# Swapping side chains on a minibinder for a CHRD domain-containing protein

The target, a CHRD domain-containing protein from Xanthomonadaceae: MKHVTCCLPILLAGALYGLPVQAQTVHTDLRGYEEVPTLSTSASGAFRAHIDVKGQQIHFELSYDGLTGEVRQAHIHLGMRGVNGGVMVFLCQTAANPDPTGLSPMCPASGTVSGTITSAGVLGPAGQGVPAGGFDDLVAAIRASAAYVNVHTSAYPAGELRGQLGDPRNPRGF

The starting design, an 80-residue minibinder: QDDRYKVTGMTENYQDGDFPVKPGQTAYRVQLQNKNDPKDIRNVTFLVDSDGEQVDVKDNKDASDELIAQAYEYVKERRR

The two are predicted to dock like this:
């Protein structure tokens, strides 16, 4: 009898562990320690997104503060944790560092940018098997923990802040 | 509202504008895309003061007053 009552808390905990692979929300903290190679920076950031598979859209919010120098671009890349990969899609651009599609919003110097990703924003990378326009490939990469968010700055053009998407070790609520 | 357009992006603390930002003001840039023409993208920039009121910067050459109001209502619903 006492054991039946304990099953309810286990079901709630099981729900957290057992969230379907098709969960529509992803998030990550962005840190220099996640960079490859690892960076020591006081900058920090966060990323969250809602994946609308039926609507073929991803709605996201990216925030950061304390960057070392000027922001250049932010992207989602195709790569597992600890491995660098090619750009899939821009999250934001700057006038000097434009998004080839023109679709992403402008990066703030610090603070928050939100946007909408569609197939038109997906650039590739074709050399890693993702075609331009490959929205379903982008979603699959996120769900496989094979995509990461990266913020590029003048001090660290290869990336200053990084966070893996779809990684259960970084479960932050929105 | 102009129902032809939807908000597809928003930048808080936008700093590439050619206008001053006073203490207590925040600059926003809102991207709106025509629902039926993905290449038709409009960008609206304005300031919001500490009371949450819009302050026009007079640099929105590509947007009607209706579209500017639509962008401001979007920000107002999400402002902190």
């Amino acid at each position: 009898m006492k054991h039946v009552t304990c099953c309810l808390p286990i079901l709630l905990a099981g729900a957290l562990y057992g969230l379907p692979v098709q969960a529509q929300t992803v998030h990550t903290d962005l840190r220099g320690y996640e960079e490859v190679p690892t960076l020591s920076t006081s900058a920090s950031g966060a990323f969250r997104a809602h994946i609308d598979v039926k609507g073929q859209q991803i709605h996201f919010e990216l925030s950061y503060d304390g960057l070392t120098g000027e922001v250049r671009q932010a992207h989602i890349h195709l790569g597992m944790r600890g491995v660098n990969g090619g750009v899939m899609v821009f999250l934001c651009q700057t006038a000097a560092n434009p998004d080839p599609t023109g679709l992403s919003p402008m990066c703030p110097a610090s603070g928050t940018v939100s946007g909408t990703i569609t197939s038109a924003g997906v650039l590739g990378p074709a050399g890693q098997g993702v075609p331009a326009g490959g929205f379903d490939d982008l979603v699959a990469a996120i769900r496989a923990s094979a995509a990461y968010v990266n913020v590029h700055t003048s001090a660290y053009p290869a990336g200053e802040l990084r966070g893996q998407l779809g990684d259960p070790r970084n479960p932050r609520g929105f | 509202q102009d129902d032809r357009y939807k908000v597809t992006g928003m930048t808080e603390n936008y700093q590439d504008g050619d206008f001053p930002v006073k203490p207590g003001q925040t600059a926003y840039r809102v991207q709106l895309q025509n629902k039926n023409d993905p290449k038709d993208i409009r960008n609206v920039t304005f300031l919001v003061d500490s009371d949450g009121e819009q302050v026009d910067v007079k640099d929105n050459k590509d947007a009607s007053d209706e579209l500017i109001a639509q962008a401001y209502e979007y920000v107002k619903e999400r402002r902190r």

The site centered on a target strand, T112 to T116, and the preceding loop, T101 to G111. The binder's first strand paired with the target strand through backbone hydrogen bonds: T8 to T116, M10 to S114 and E12 to T112. Binder residues T11, N13 and Q31 hydrogen-bonded to the target loop's backbone, while Y14 rested against target M106.

All structures and effects described here come from a model, and none was checked by experiment. Each mutant was compared with the parent, the best design up to that point. Residues belong to the binder unless marked as the target's.

## E12R and Q25E

Together, E12R and Q25E were predicted to boost binding, and this mutant became the parent. R12 reversed the charge at the end of the paired strand, yet kept the glutamate's backbone pairing, additional hydrogen bond and packing with target T112. Loop position 25 had no lasting contact before or after. The contacts did not explain the gain.

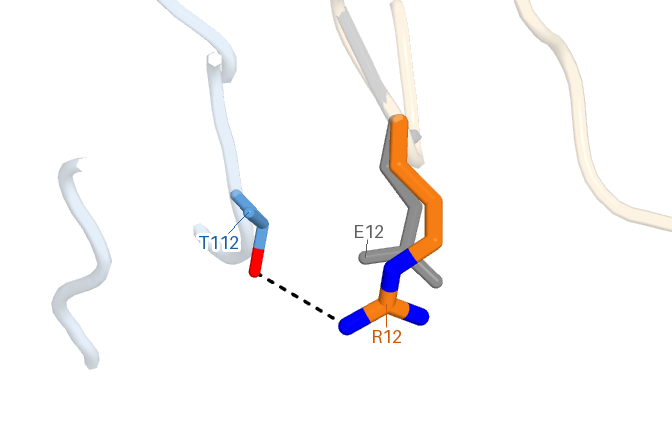
E12R beside target T112, with the old side chain gray, the new one orange and the target blue. Dashes in these pictures mark polar contacts in a single prediction; a bond that most other predictions lack is treated as absent in the text.

## G9D and N13S

The mutant carrying G9D and N13S was far less likely to bind, by the model, which could not place it reliably. G9 had lain close to target P105, S114 and G115, where a charged side chain may not fit. Serine, shorter than N13, might also have missed the hydrogen bond to the backbone of target S110.

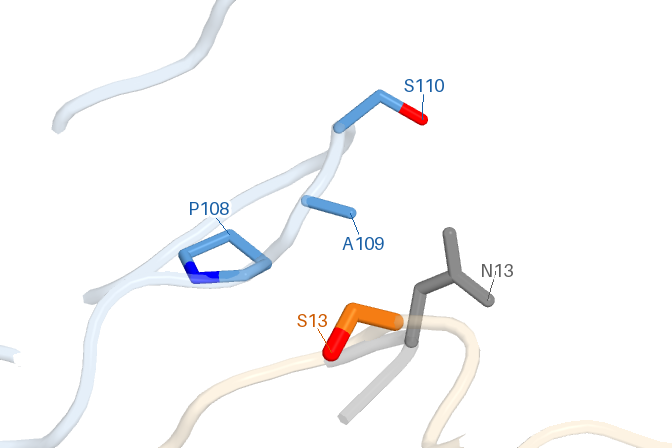
N13S overlaid on the parent's pose, near target P108, A109 and S110.

## T8N, M10K, I41V and Y74R

Combining T8N, M10K, I41V and Y74R was predicted to diminish binding sharply, leaving the complex uncertain. T8 and M10 had paired with target T116 and S114. Asparagine suits strands less well than threonine, and lysine brought a charge to the paired edge. I41 had leaned on target L103, and helix residue Y74 had grazed target S114. No single swap could be blamed.

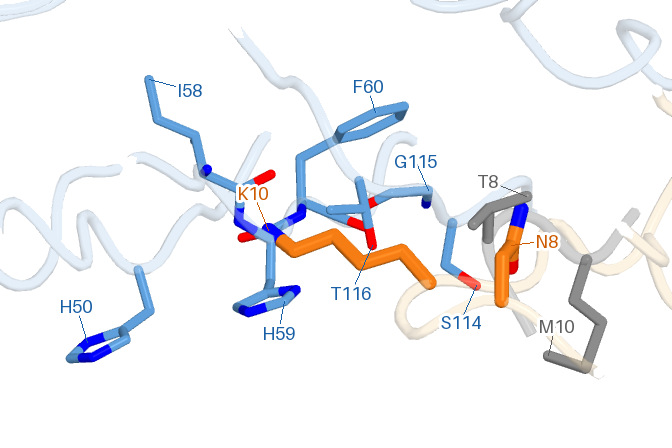
M10K and T8N overlaid on the parent's pose, with target residues including S114, G115 and T116.

## V7E, M10V, R12L and Y14E

With V7E, M10V, R12L and Y14E, the binder was much less likely to bind, by the model, and had no dependable pose. The first three swaps altered the strand facing target T116, S114 and T112. The last replaced the aromatic ring against target M106 with a carboxylate, a poor partner for methionine and one plausible contributor.

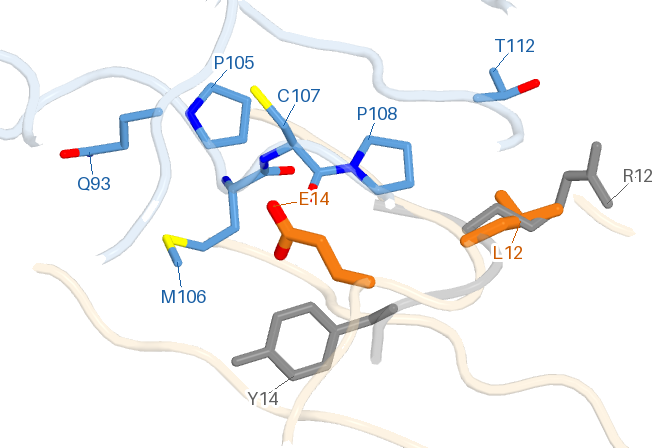
R12L and Y14E overlaid on the parent's pose, near target M106, P108 and T112.

## R12H and Q15F

R12H with Q15F was predicted to diminish binding. H12 retained backbone pairing and packing with target T112 but lacked arginine's additional hydrogen bond. In the next loop, Q15 had rested on target A109, whereas F15 found no stable partner. Neither loss was tested alone.

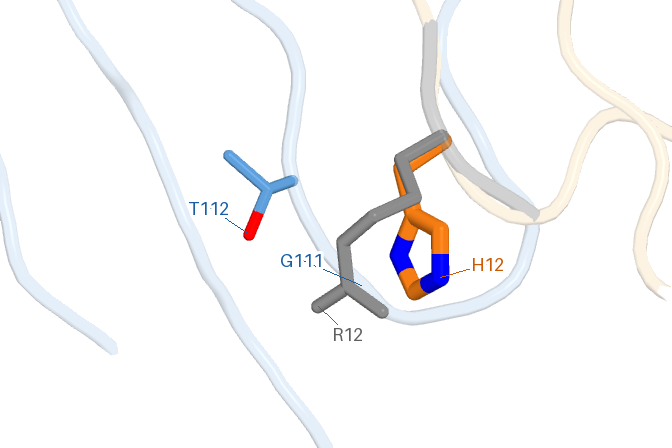
R12H beside target G111 and T112.

## M10F and Y14R

M10F and Y14R made the mutant far less likely to bind, by the model, and no convincing complex emerged. A rigid ring replaced the flexible methionine opposite target S114, and a charged chain replaced the ring against target M106. Crowding at the first position or poorer packing at the second could have been responsible.

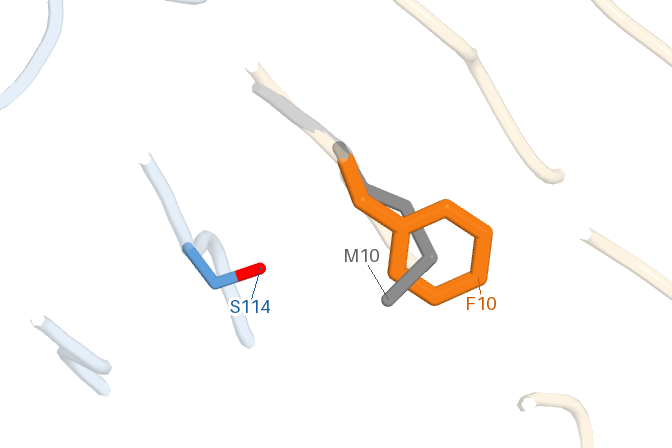
M10F beside target S114.

## P38V and I41L

The pair P38V and I41L was predicted to boost binding and was carried forward. V38, in a loop, only brushed target L103, as proline had. L41, on the third strand, nestled against that same leucine, as isoleucine had. Its different branching may have fitted better, or removing proline may have relaxed the loop. The gain came even though Q15 stopped packing against target A109.

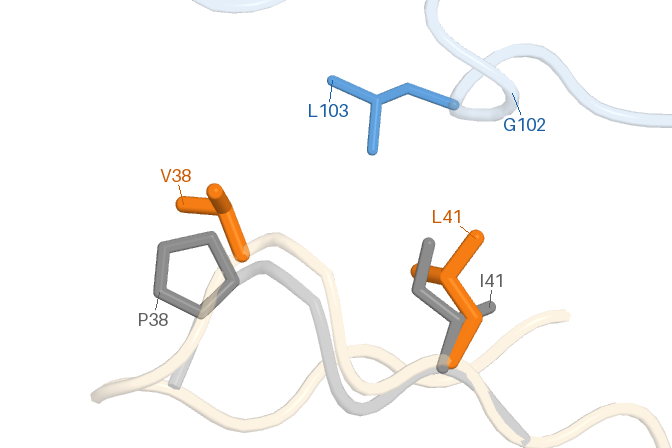
I41L and P38V near target G102 and L103.

## M10L and I68V

Predicted binding was essentially unchanged by M10L and I68V, so the parent stayed. Leucine, nonpolar and close to methionine in size, preserved the backbone bond to target S114. Helix position 68 remained out of steady contact.

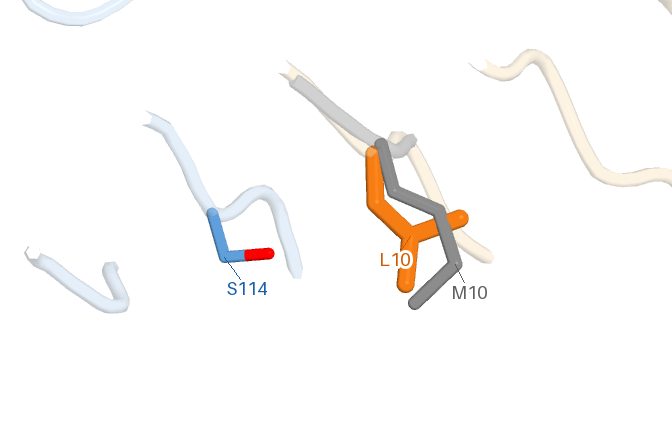
M10L beside target S114.

## Y14L, Q15N, R29Y and Q31M

The set Y14L, Q15N, R29Y and Q31M was predicted to diminish binding severely, and its placement was unreliable. Y14 and second-strand R29 had both pressed against target M106, while Q15 had only skimmed target A109. Methionine also lacked the amide suited to Q31's hydrogen bond with the backbone of target L103. Several holds on the target loop were thus probably disturbed at once.

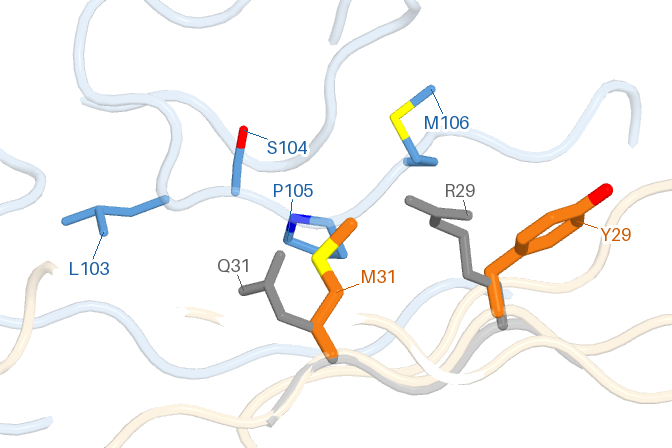
Q31M and R29Y overlaid on the parent's pose, along target L103 to M106.

## Q1M and V38T

After Q1M and V38T, the binder was about as likely to bind, by the model, and the parent was retained. Position 1 had no regular target partner. T38 grazed target L103 just as the similarly shaped valine had, suggesting that this marginal position need not be strictly nonpolar.

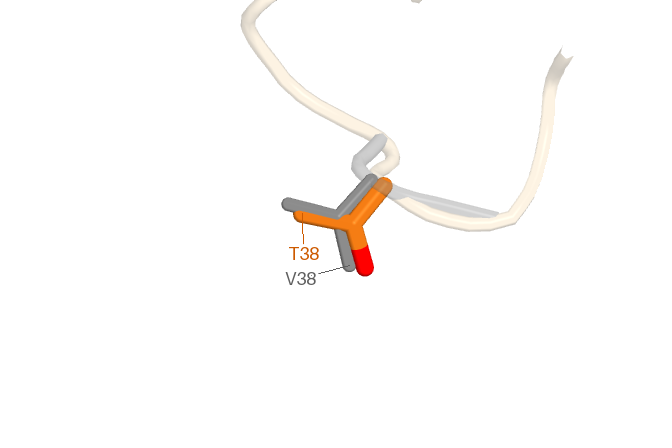
V38T, with no target residue near enough to be drawn.

## Q1T, Y5F, R12V and E77L

Q1T, Y5F, R12V and E77L left predicted binding about level and were not kept. Positions 1, 5 and 77 made no sustained contact. R12 had lost its additional hydrogen bond in this parent, and valine reproduced its remaining backbone pairing and packing with target T112. N13's bond to target S110 disappeared without an evident net cost.

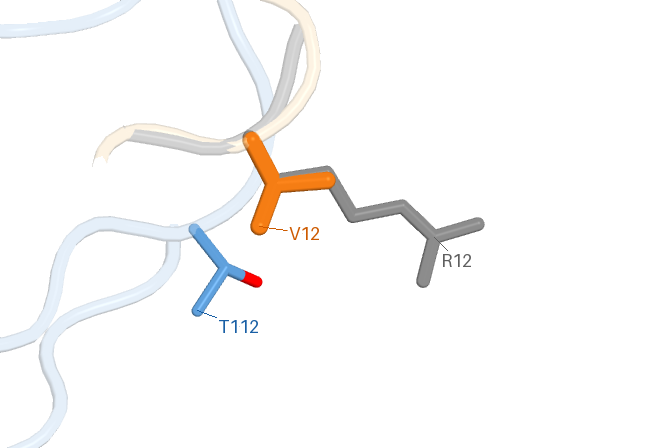
R12V beside target T112.

## N36K and R80Q

The model saw no real change in likely binding from N36K and R80Q. Neither the loop position nor the C-terminal one engaged the target steadily, before or after, so moving a positive charge between them had little to act on. The parent stood.

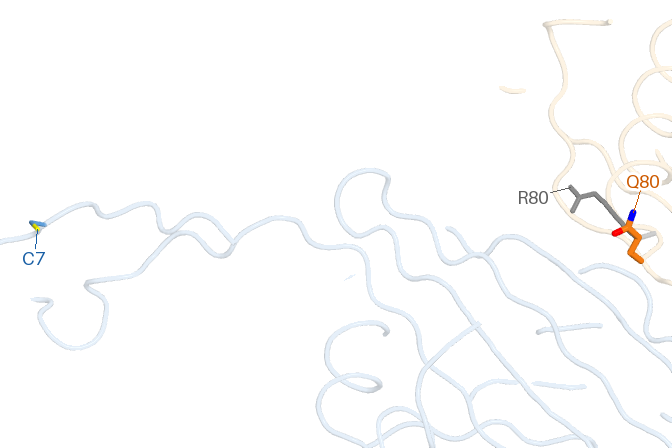
R80Q, with target C7.

## D3S and Y14E

D3S together with Y14E was predicted to diminish binding. Position 3 had no persistent contact in either form, but E14 gave up tyrosine's packing against target M106. That made Y14E the likelier cause, in keeping with the poor showing of the earlier mutants that replaced this ring.

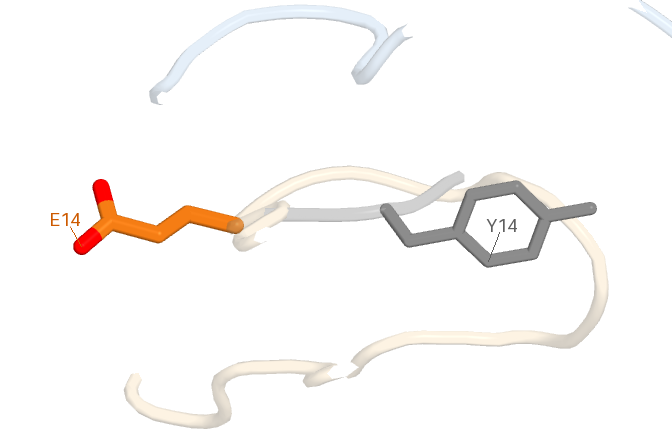
Y14E, with the parent overlaid on the mutant's pose and no target residue near enough to be drawn.

## K6Q and L41H

A mutant with K6Q and L41H was less likely to bind, by the model. Position 6 kept its faint contact with target Q57. Where L41 had sat snugly against target L103, the more polar histidine merely brushed that residue and target G102. The loss probably reflected weaker hydrophobic packing.

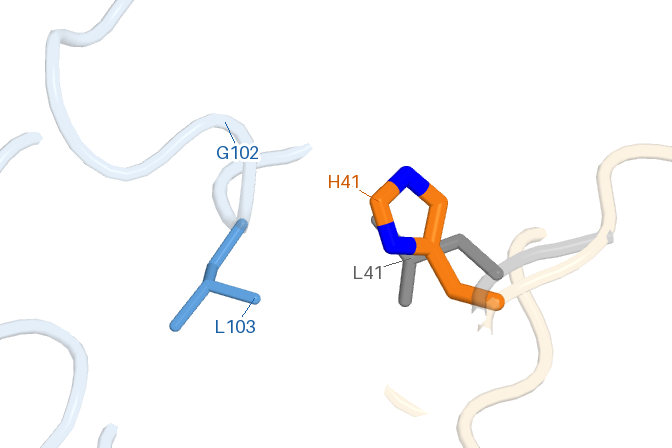
L41H near target G102 and L103.

## G9Y and R12Q

G9Y and R12Q were predicted to diminish binding greatly, with no trustworthy pose. R12 had paired with target T112, but that position had already accepted glutamate and valine. Suspicion therefore fell on tyrosine, which probably overfilled the space glycine left beside target P105, S114 and G115. The earlier G9D mutant fitted the same reading.

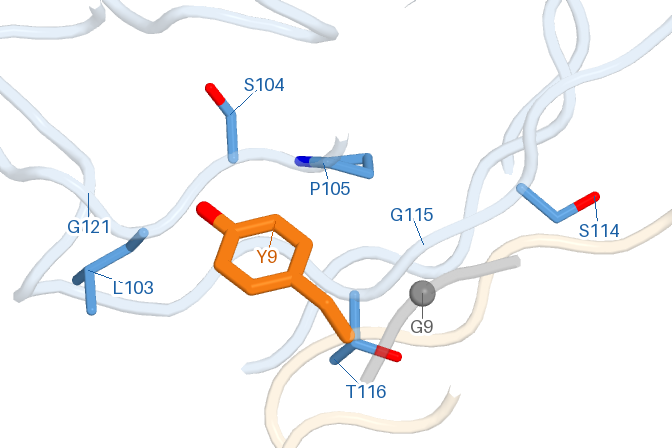
G9Y overlaid on the parent's pose, with target residues including P105, S114 and G115.

## T8S, R12E, V21A and Y74R

With T8S, R12E, V21A and Y74R, the design was more likely to bind, by the model, and became the parent. S8 kept the backbone bond to target T116, and the restored E12 kept the pairing and packing with target T112. Loop position 21 stayed out of contact. R74 lightly reached target S114, which Y74 no longer did in the parent.

These small differences did not explain the gain. They did suggest that Y74R had not, by itself, caused the earlier drop with T8N, M10K and I41V.

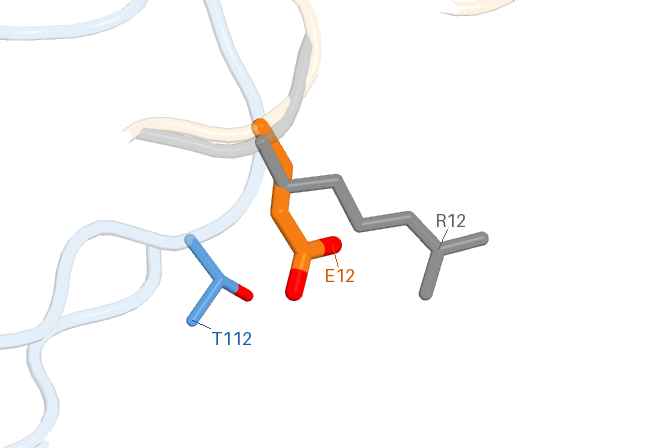
R12E beside target T112.

## M10L and L67Q

M10L with L67Q made no appreciable difference to predicted binding, and the parent remained. Leucine again maintained the backbone bond to target S114, while helix position 67 had no steady partner as either residue.

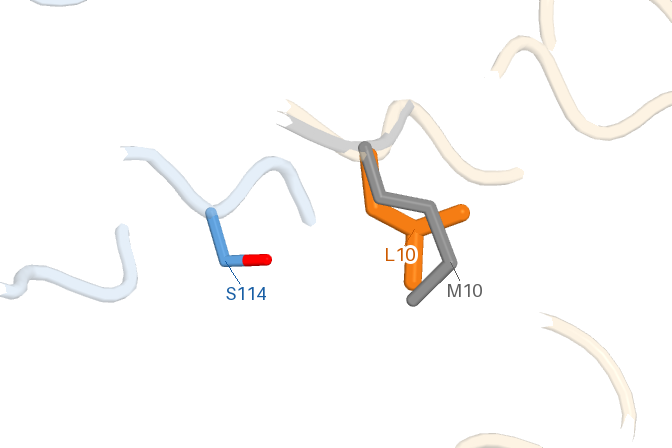
M10L beside target S114.

## The final design

The best design overall was the T8S, R12E, V21A and Y74R mutant: QDDRYKVSGMTENYQDGDFPAKPGETAYRVQLQNKNDVKDLRNVTFLVDSDGEQVDVKDNKDASDELIAQAYERVKERRR

It differed from the start by T8S, V21A, Q25E, P38V, I41L and Y74R, with position 12 back at glutamate. By the model, it was far more likely to bind than the starting design, and its interface was confidently predicted.

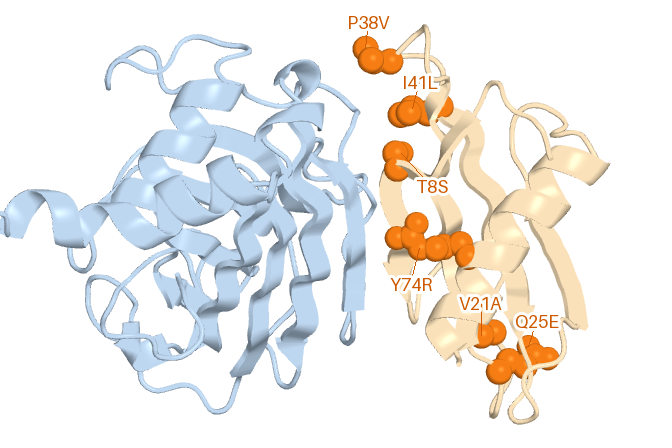
The final complex, with the target pale blue, the binder pale orange and side chains that differ from the start as orange spheres.

## What the target wants

The predictions favored a strand whose positions 8, 10 and 12 paired with target T116, S114 and T112. Serine or threonine served at 8, and methionine or leucine at 10, where lysine, valine and phenylalanine appeared only in mutants that fared badly. Position 12 accepted glutamate, arginine or valine, so its backbone seemed to matter more than its charge. Position 9 appeared to need glycine's small size.

Along the target loop, the predictions favored nonpolar contact: Y14, R29 and T11 against target M106, T11 also against target P108, and an aliphatic residue such as L41 against target L103. Polar residues completed the final interface, with T11, N13, Q31 and K39 hydrogen-bonding to the backbone of target M106, S110, L103 and T101, respectively.

The swaps to avoid, judging from mutants that always carried several changes, were bulk or charge at 9, loss of the ring at 14, histidine at 41, and simultaneous replacement of the residues holding the target loop.